How can a nanobody grip a surface where aromatic rings and prolines lie among charged side chains? It has to cover the greasy parts while leaving each charge a partner or access to water. This site on a Lactobacillus cyclophilin-like domain-containing protein poses that problem. All structures and outcomes here are computed predictions, and none has been measured.

Target: MKKQLLTAIVAVGLITLAGCSQNNNSSQKISSSVSAQSKKKPVKSRKKVSRTNLKIKINGHTVRAHLNNSSAARAFSKKLPTTLTFVDFPRNNSEKMADLNYSLSTKGMPSGHAGDKGTIGYWSPDRRIIFYYGHVDFYPGIHIIGKFDSKNYQRVISNMPNHTRVRITKVK

Starting nanobody: QLQLVESGGGLVQAGGSMRLSCAASGTIRGYLVGWHRQAPGKQRELVAKILDGFIKYDDSVKGRFTISRDNTKNTVYLQMNSLKVEDTAVYYCAADAKYSDDGIYWGQGTQVTVSS

This is the structural model for those sequences.
Amino acid sequence: MKKQLLTAIVAVGLITLAGCSQNNNSSQKISSSVSAQSKKKPVKSRKKVSRTNLKIKINGHTVRAHLNNSSAARAFSKKLPTTLTFVDFPRNNSEKMADLNYSLSTKGMPSGHAGDKGTIGYWSPDRRIIFYYGHVDFYPGIHIIGKFDSKNYQRVISNMPNHTRVRITKVK
Amino acid sequence: QLQLVESGGGLVQAGGSMRLSCAASGTIRGYLVGWHRQAPGKQRELVAKILDGFIKYDDSVKGRFTISRDNTKNTVYLQMNSLKVEDTAVYYCAADAKYSDDGIYWGQGTQVTVSS
Repeated sequence: MKKQLLTAIVAVGLITLAGCSQNNNSSQKISSSVSAQSKKKPVKSRKKVSRTNLKIKINGHTVRAHLNNSSAARAFSKKLPTTLTFVDFPRNNSEKMADLNYSLSTKGMPSGHAGDKGTIGYWSPDRRIIFYYGHVDFYPGIHIIGKFDSKNYQRVISNMPNHTRVRITKVK
Repeated sequence: QLQLVESGGGLVQAGGSMRLSCAASGTIRGYLVGWHRQAPGKQRELVAKILDGFIKYDDSVKGRFTISRDNTKNTVYLQMNSLKVEDTAVYYCAADAKYSDDGIYWGQGTQVTVSS
């Protein structure tokens, strides 16, 4: 049977949701922030920041990013430093993707998400890291694990040739 | 090319139950697989869809129908309980992979007729 497009029904399955809220946190560890802390923030009392800062080297360019504290992000952090080979997904001008040879746990994460522009995703069905340099509508199996911090990320990422080797390291 | 073959349709009395199966010719891992139905004179509409832990039902079937999948058999099922005459339709299996260039794969359909 050949694939067919049924716009009215099919579109519902493909595009419709925008889940958004990225919360970082923690697999929830609550912050038991002490109960009555309602005053202005102390000078350096940061609550624990659960993010891992990254340096992503792409053909002589460096792009900074950070991982959030989701289960997949923490699992990926334990694999760093790493070099991954990225290819473009040709249909949408929004995604560069790299295969992993291992899974990341997605326990506690939403079962799907949008691929918001400027974020780093994990596509769990095929175990891929995704750089979103454009927007991708909600799809089950997308998990957001990080975000680019360099302002020119879109230009650098969108210009990557297929099969670019990308080095990803933690930085502090 | 993924091929989908539905089975399990037929005639059933109102209030009865029926289970449809959708067998795929290859892996359905990574596919958002679902059931759609088309009654005479109506547009094809979503009934239910599933990928991993994501499941969505049309409101008209919630509580009566259950979708499930067995990735080791590359098969998706639709258990239909408490059937009503308005559930009469051709039921189609559909599979969509986010990264496929081919659009959505469709089966040929199986008729479900609910008689009063």

Numbering runs sequentially along each chain, without an antibody scheme. Each round makes one swap in the binder and ranks it against the best design so far, called the reference.

## Round 1: Lys98→Pro

Problem: What does Lys98→Pro do in the binder's CDR3 loop?

Solution: The calculation strongly disfavors it. Lysine forms a salt bridge with target Glu95, lies against Trp123, Tyr139 and Ile142, and hydrogen-bonds through its backbone to Arg91. Proline, short and rigid, probably cannot replace it, and no reliable pose emerges.

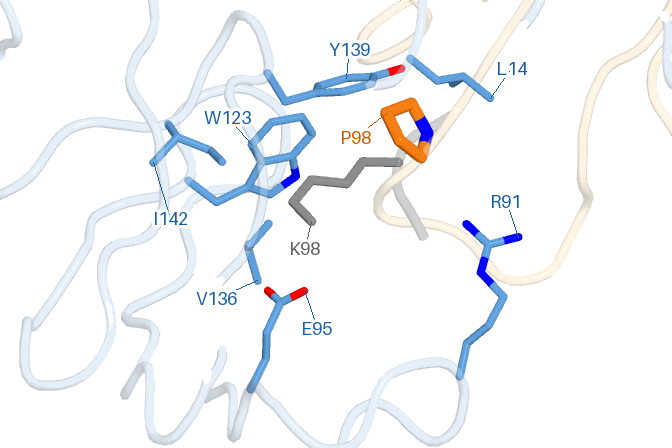
Lys98→Pro overlaid on the earlier pose, with the old side chain gray, the new orange, and target residues including Glu95 and Trp123 blue. Dashes in these pictures mark polar contacts in a single prediction; the description keeps to bonds found in a majority of the models.

## Round 2: Arg29→Ser

Problem: How does Arg29→Ser fare in CDR1?

Solution: It is disfavored. Arginine sits near the like-charged target Arg127 but hydrogen-bonds to the Pro125 backbone. Serine leaves the docking uncertain, so that bond may outweigh the repulsion.

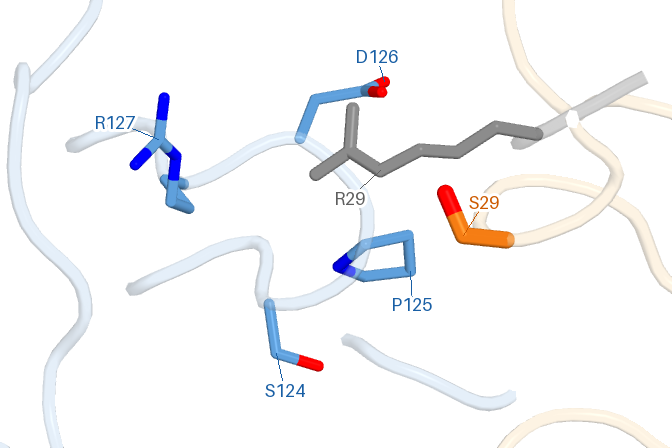
Arg29→Ser with target Pro125 and Arg127.

## Round 3: Ala95→Val

Problem: What follows from Ala95→Val in CDR3?

Solution: The swap is strongly disfavored. Alanine has no lasting target contact, so contacts cannot explain why valine unsettles the pose.

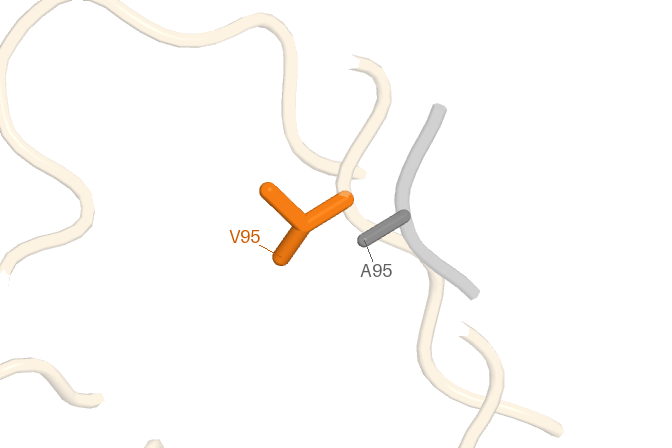
Ala95→Val, with no target residue near enough to draw.

## Round 4: Lys98→Tyr

Problem: Does a large aromatic ring, Lys98→Tyr, suit CDR3?

Solution: It is strongly disfavored, with no dependable pose. Tyrosine may be too bulky for lysine's place among target Trp123, Tyr139 and Ile142.

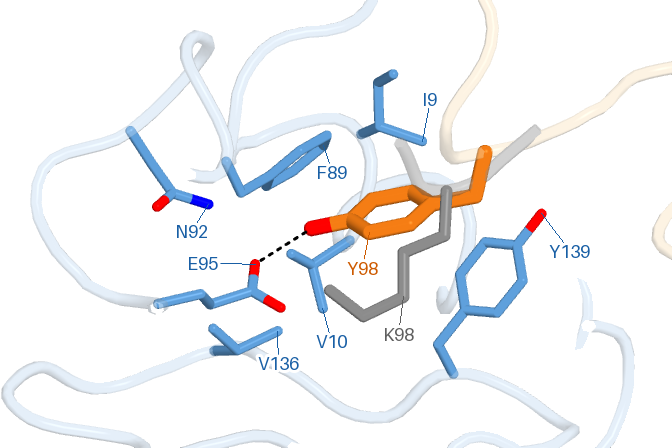
Lys98→Tyr with target Phe89, Glu95 and Tyr139.

## Round 5: Lys98→Ala

Problem: What about a small side chain, Lys98→Ala?

Solution: This too is strongly disfavored, and the binder cannot be placed reliably. A methyl group presumably falls short of the target rings that lysine covers.

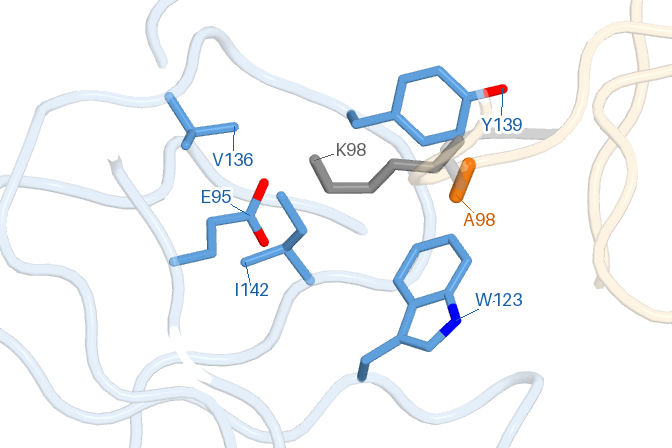
Lys98→Ala overlaid on the earlier pose, with target Trp123 and Tyr139.

## Round 6: Ser100→Lys

Problem: How is a positive charge, Ser100→Lys, received in CDR3?

Solution: The calculation disfavors it. Serine's backbone hydrogen-bonds to target Arg91, whereas lysine gives an uncertain pose, perhaps because the two positive side chains repel.

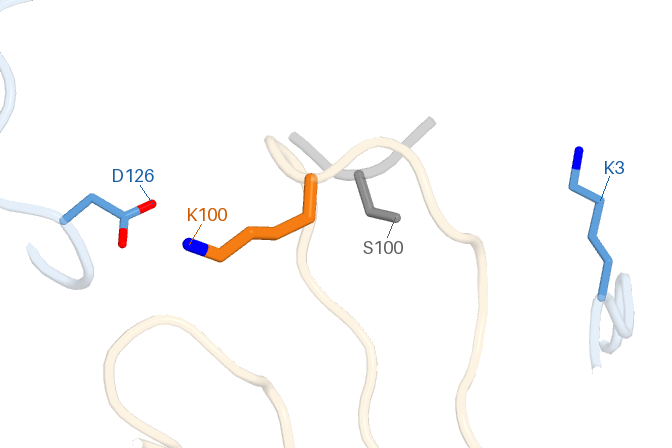
Ser100→Lys with target Lys3 and Asp126.

## Round 7: Gly53→Asp

Problem: How is a negative charge, Gly53→Asp, received in CDR2?

Solution: It is favored, and Asp53 joins the reference. Both residues only graze target Ser111, so the contacts leave the gain unexplained.

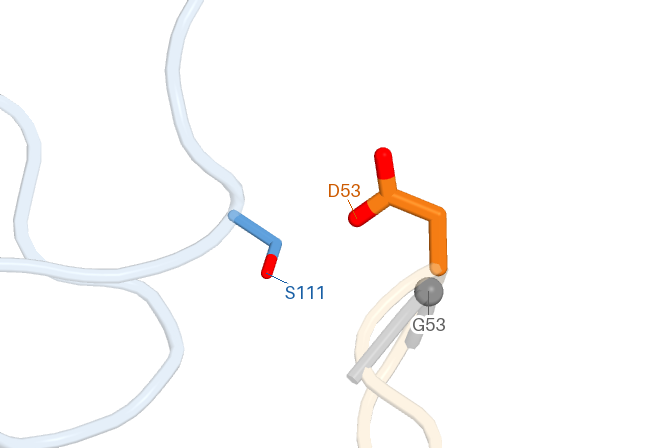
Gly53→Asp with target Ser111.

## Round 8: Leu51→Gly

Problem: What happens when Leu51→Gly removes a CDR2 side chain?

Solution: The variant is strongly disfavored. Leucine rests against target Pro140. Glycine cannot supply that nonpolar cover, a likely reason why no convincing pose remains.

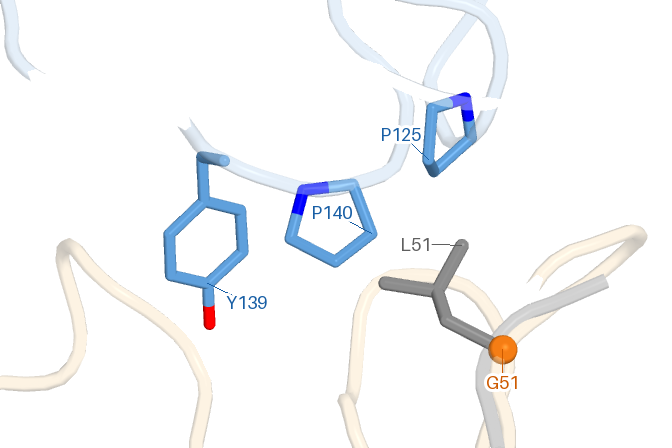
Leu51→Gly overlaid on the earlier pose, with target Pro125 and Pro140.

## Round 9: Ala97→Tyr

Problem: What happens when Ala97→Tyr enlarges a CDR3 side chain?

Solution: The calculation favors it, and Tyr97 is carried forward. Alanine merely brushes target Tyr139, while tyrosine lies against target Asp126 and hydrogen-bonds to it. A hydroxyl suits a carboxylate, although the pose also shifts, so the gain may not be purely local.

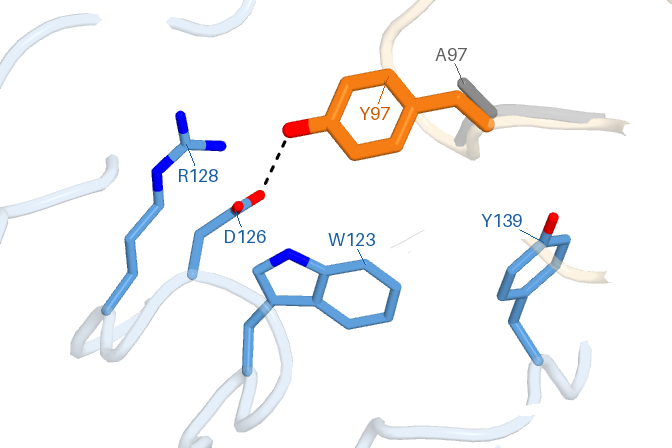
Ala97→Tyr with target Asp126 and Tyr139, the old binder overlaid on the new pose.

## Round 10: Tyr99→Leu

Problem: Where does Tyr99→Leu, also in CDR3, rank?

Solution: It is strongly disfavored. Tyrosine nestles among target Phe89, Glu95, Met97 and Trp123, hydrogen-bonding to Glu95 and, through its backbone, to Arg91. Leucine yields no trustworthy pose, suggesting that greasiness alone is insufficient.

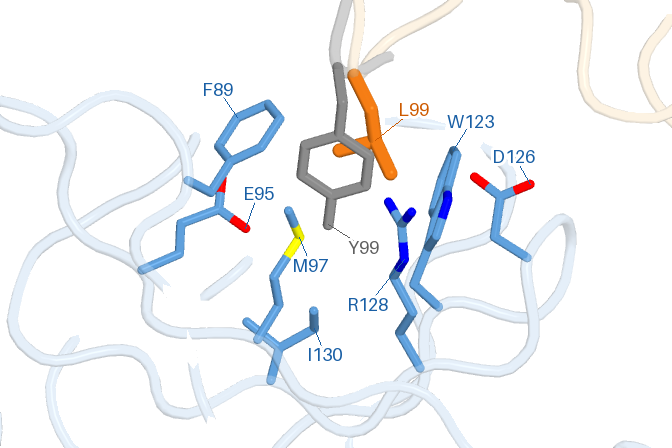
Tyr99→Leu with target Phe89, Glu95, Met97 and Trp123.

## Round 11: Phe54→Tyr

Problem: Does the added hydroxyl of Phe54→Tyr matter in CDR2?

Solution: The calculation is about neutral, so Phe54 stays. Either ring covers target Ser111, Phe138 and Pro140. A new backbone hydrogen bond between binder Asp102 and target Lys3 brings no evident advantage.

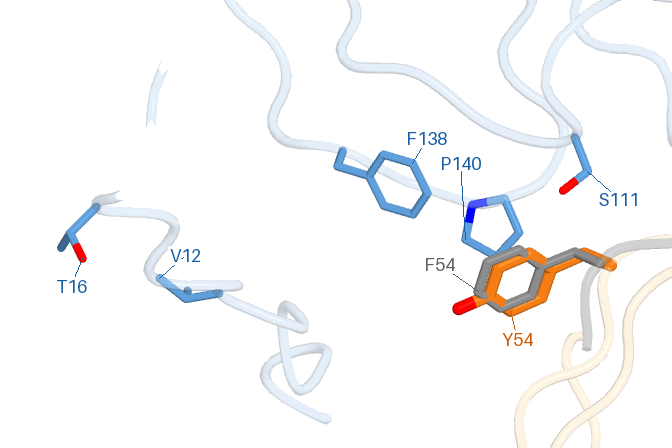
Phe54→Tyr with target Ser111, Phe138 and Pro140.

## Round 12: Tyr99→Lys

Problem: How does trading a ring for a charge, Tyr99→Lys, fare?

Solution: It is strongly disfavored, and the docking becomes doubtful. Lysine could in principle pair with target Glu95, but probably lacks the broad face needed against Phe89, Met97 and Trp123.

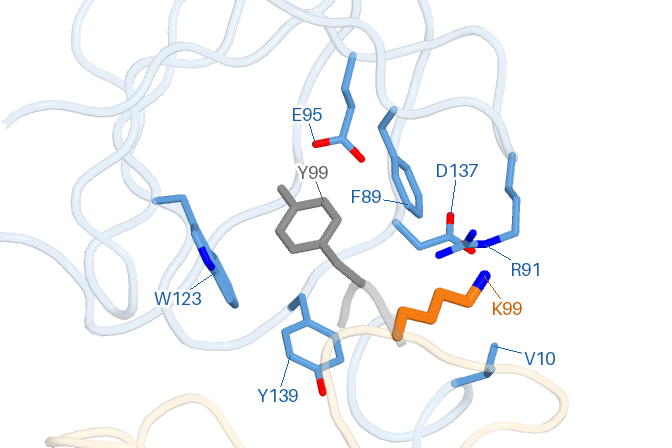
Tyr99→Lys overlaid on the earlier pose, with target Phe89, Glu95 and Trp123.

## Round 13: Gly103→Trp

Problem: What does Gly103→Trp do further along CDR3?

Solution: The calculation strongly disfavors it. Glycine just grazes target Lys3, and tryptophan leaves no secure pose. Space may be tight, or the loop may need glycine's flexibility.

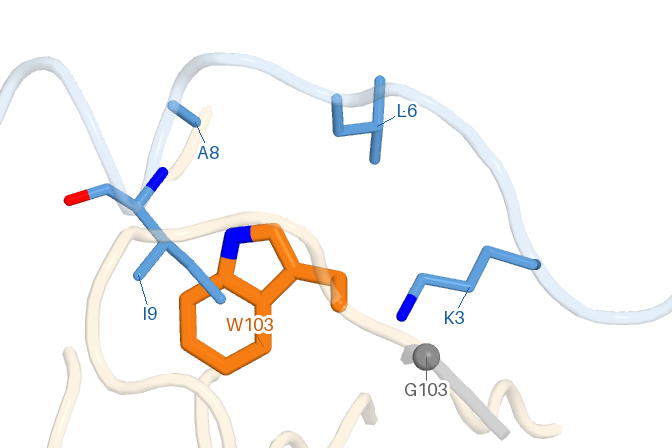
Gly103→Trp overlaid on the earlier pose, with target Lys3 and Leu6.

## Round 14: Lys98→Val

Problem: Does a branched side chain, Lys98→Val, suit the current reference?

Solution: It is strongly disfavored, without a reliable pose. Valine is nonpolar like lysine's stem, but probably too short to span target Trp123, Tyr139 and Ile142, and it offers Glu95 nothing polar.

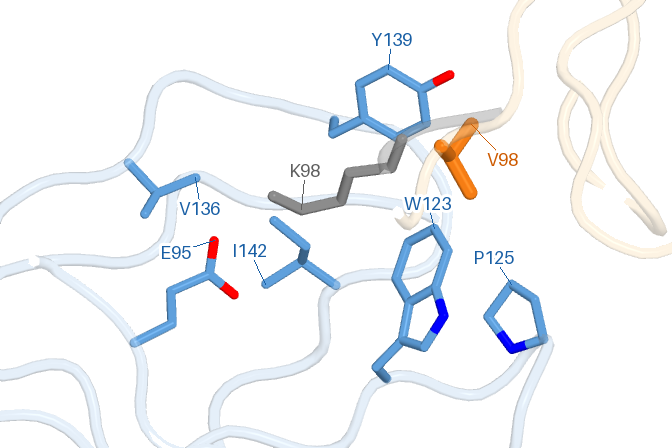
Lys98→Val overlaid on the earlier pose, with target Glu95, Trp123 and Tyr139.

## Round 15: Gly103→Pro

Problem: What comes of stiffening CDR3 with Gly103→Pro?

Solution: The swap is disfavored. The faint contact with target Lys3 disappears and the pose shifts. Together with tryptophan's result, this suggests a preference for a small, flexible residue.

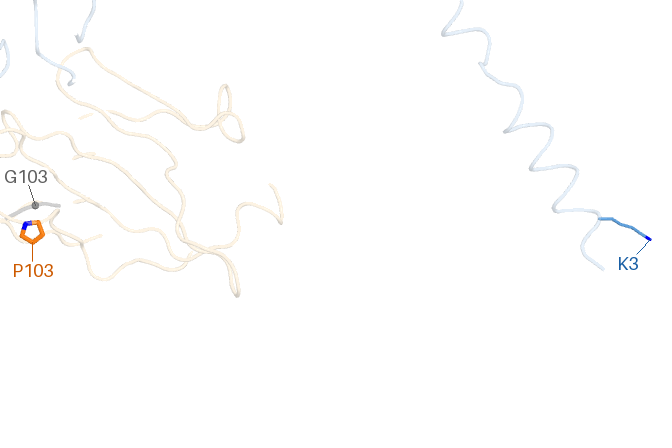
Gly103→Pro with target Lys3.

## Round 16: Gly30→Ser

Problem: How does Gly30→Ser fare in CDR1?

Solution: It is favored and enters the reference. Glycine only skims target Trp123 and Pro125. Serine sits against Pro125 and hydrogen-bonds to its backbone and to target Asp126, which plausibly explains the gain. Elsewhere, binder Asp52 gains a hydrogen bond to target Ser124, while binder Asp96 loses its backbone bond to target Tyr139.

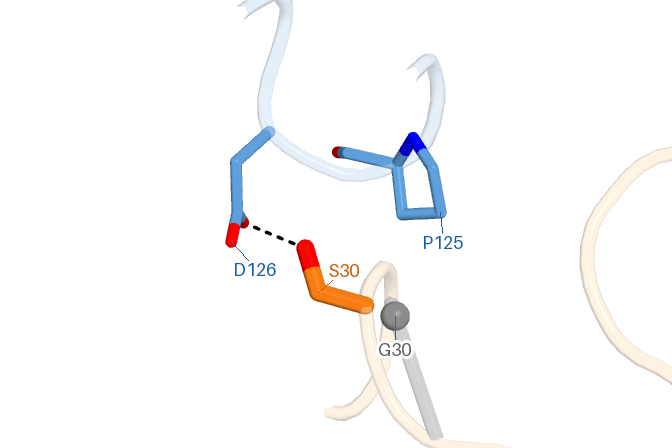
Gly30→Ser with target Pro125 and Asp126.

## Round 17: Lys98→His

Problem: Where does a small polar ring, Lys98→His, rank?

Solution: It comes out about level, and Lys98 stays. Histidine still covers target Trp123 and Tyr139 but gives up Ile142 and the Glu95 salt bridge. Binder Asp96 regains its backbone bond to Tyr139, and binder Asp52 loses its bond to target Ser124. Fit against the rings therefore seems to matter more than the salt bridge.

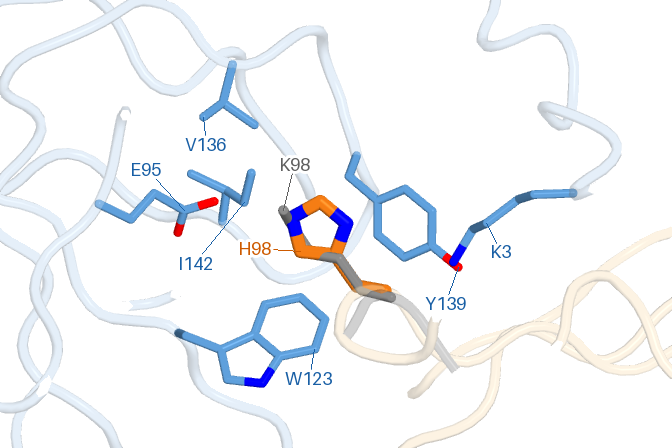
Lys98→His with target Glu95, Trp123 and Tyr139.

## Round 18: Ser30→Glu

Problem: What does a longer, charged side chain, Ser30→Glu, do in CDR1?

Solution: The calculation strongly disfavors it. Serine hydrogen-bonds to target Asp126 and the Pro125 backbone. Glutamate's carboxylate cannot donate such bonds and probably repels Asp126, and no credible pose results.

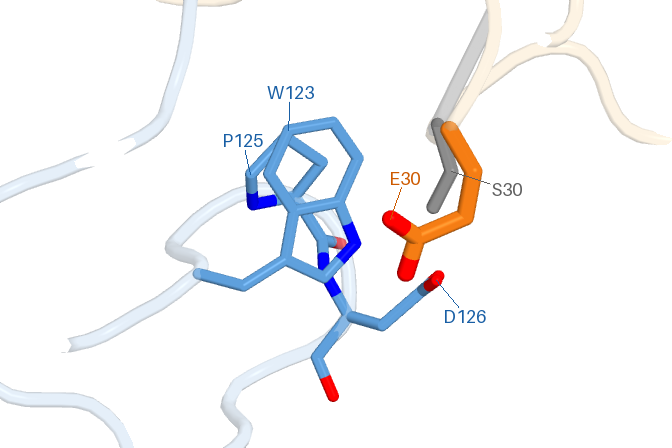
Ser30→Glu overlaid on the earlier pose, with target Pro125 and Asp126.

## What the target asks of a binder

The best design in the series carries Gly30→Ser + Gly53→Asp + Ala97→Tyr and is strongly favored over the start, with a confidently predicted interface.

Its sequence: QLQLVESGGGLVQAGGSMRLSCAASGTIRSYLVGWHRQAPGKQRELVAKILDDFIKYDDSVKGRFTISRDNTKNTVYLQMNSLKVEDTAVYYCAADYKYSDDGIYWGQGTQVTVSS

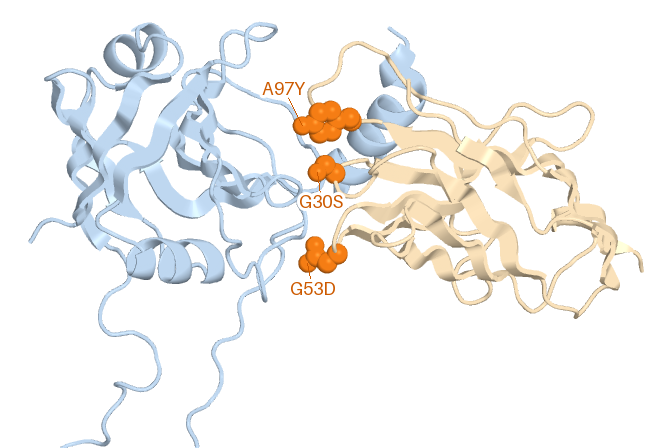
The final complex, with the target pale blue, the binder pale orange and the changed side chains as orange spheres.

The predictions favor an interface centered on CDR3. Binder position 99 does best with tyrosine, whose ring and hydroxyl suit target Phe89, Met97, Trp123 and Glu95. Position 98 takes lysine or histidine against target Trp123 and Tyr139. Hydroxyl donors at binder positions 30 and 97 complement target Asp126, while Leu51 and an aromatic ring at 54 cover target Pro140. Binder Asp53 is favored for unclear reasons, and Arg29 outranks serine, although its bond to target Pro125 is absent from the final model.

The predictions disfavor proline, alanine, valine or tyrosine at binder position 98, leucine or lysine at 99, and stripping the side chain from 51. They also argue against glutamate at 30 and lysine at 100, each near a like charge on the target, and for keeping binder Ala95 and Gly103 small, however little they touch it.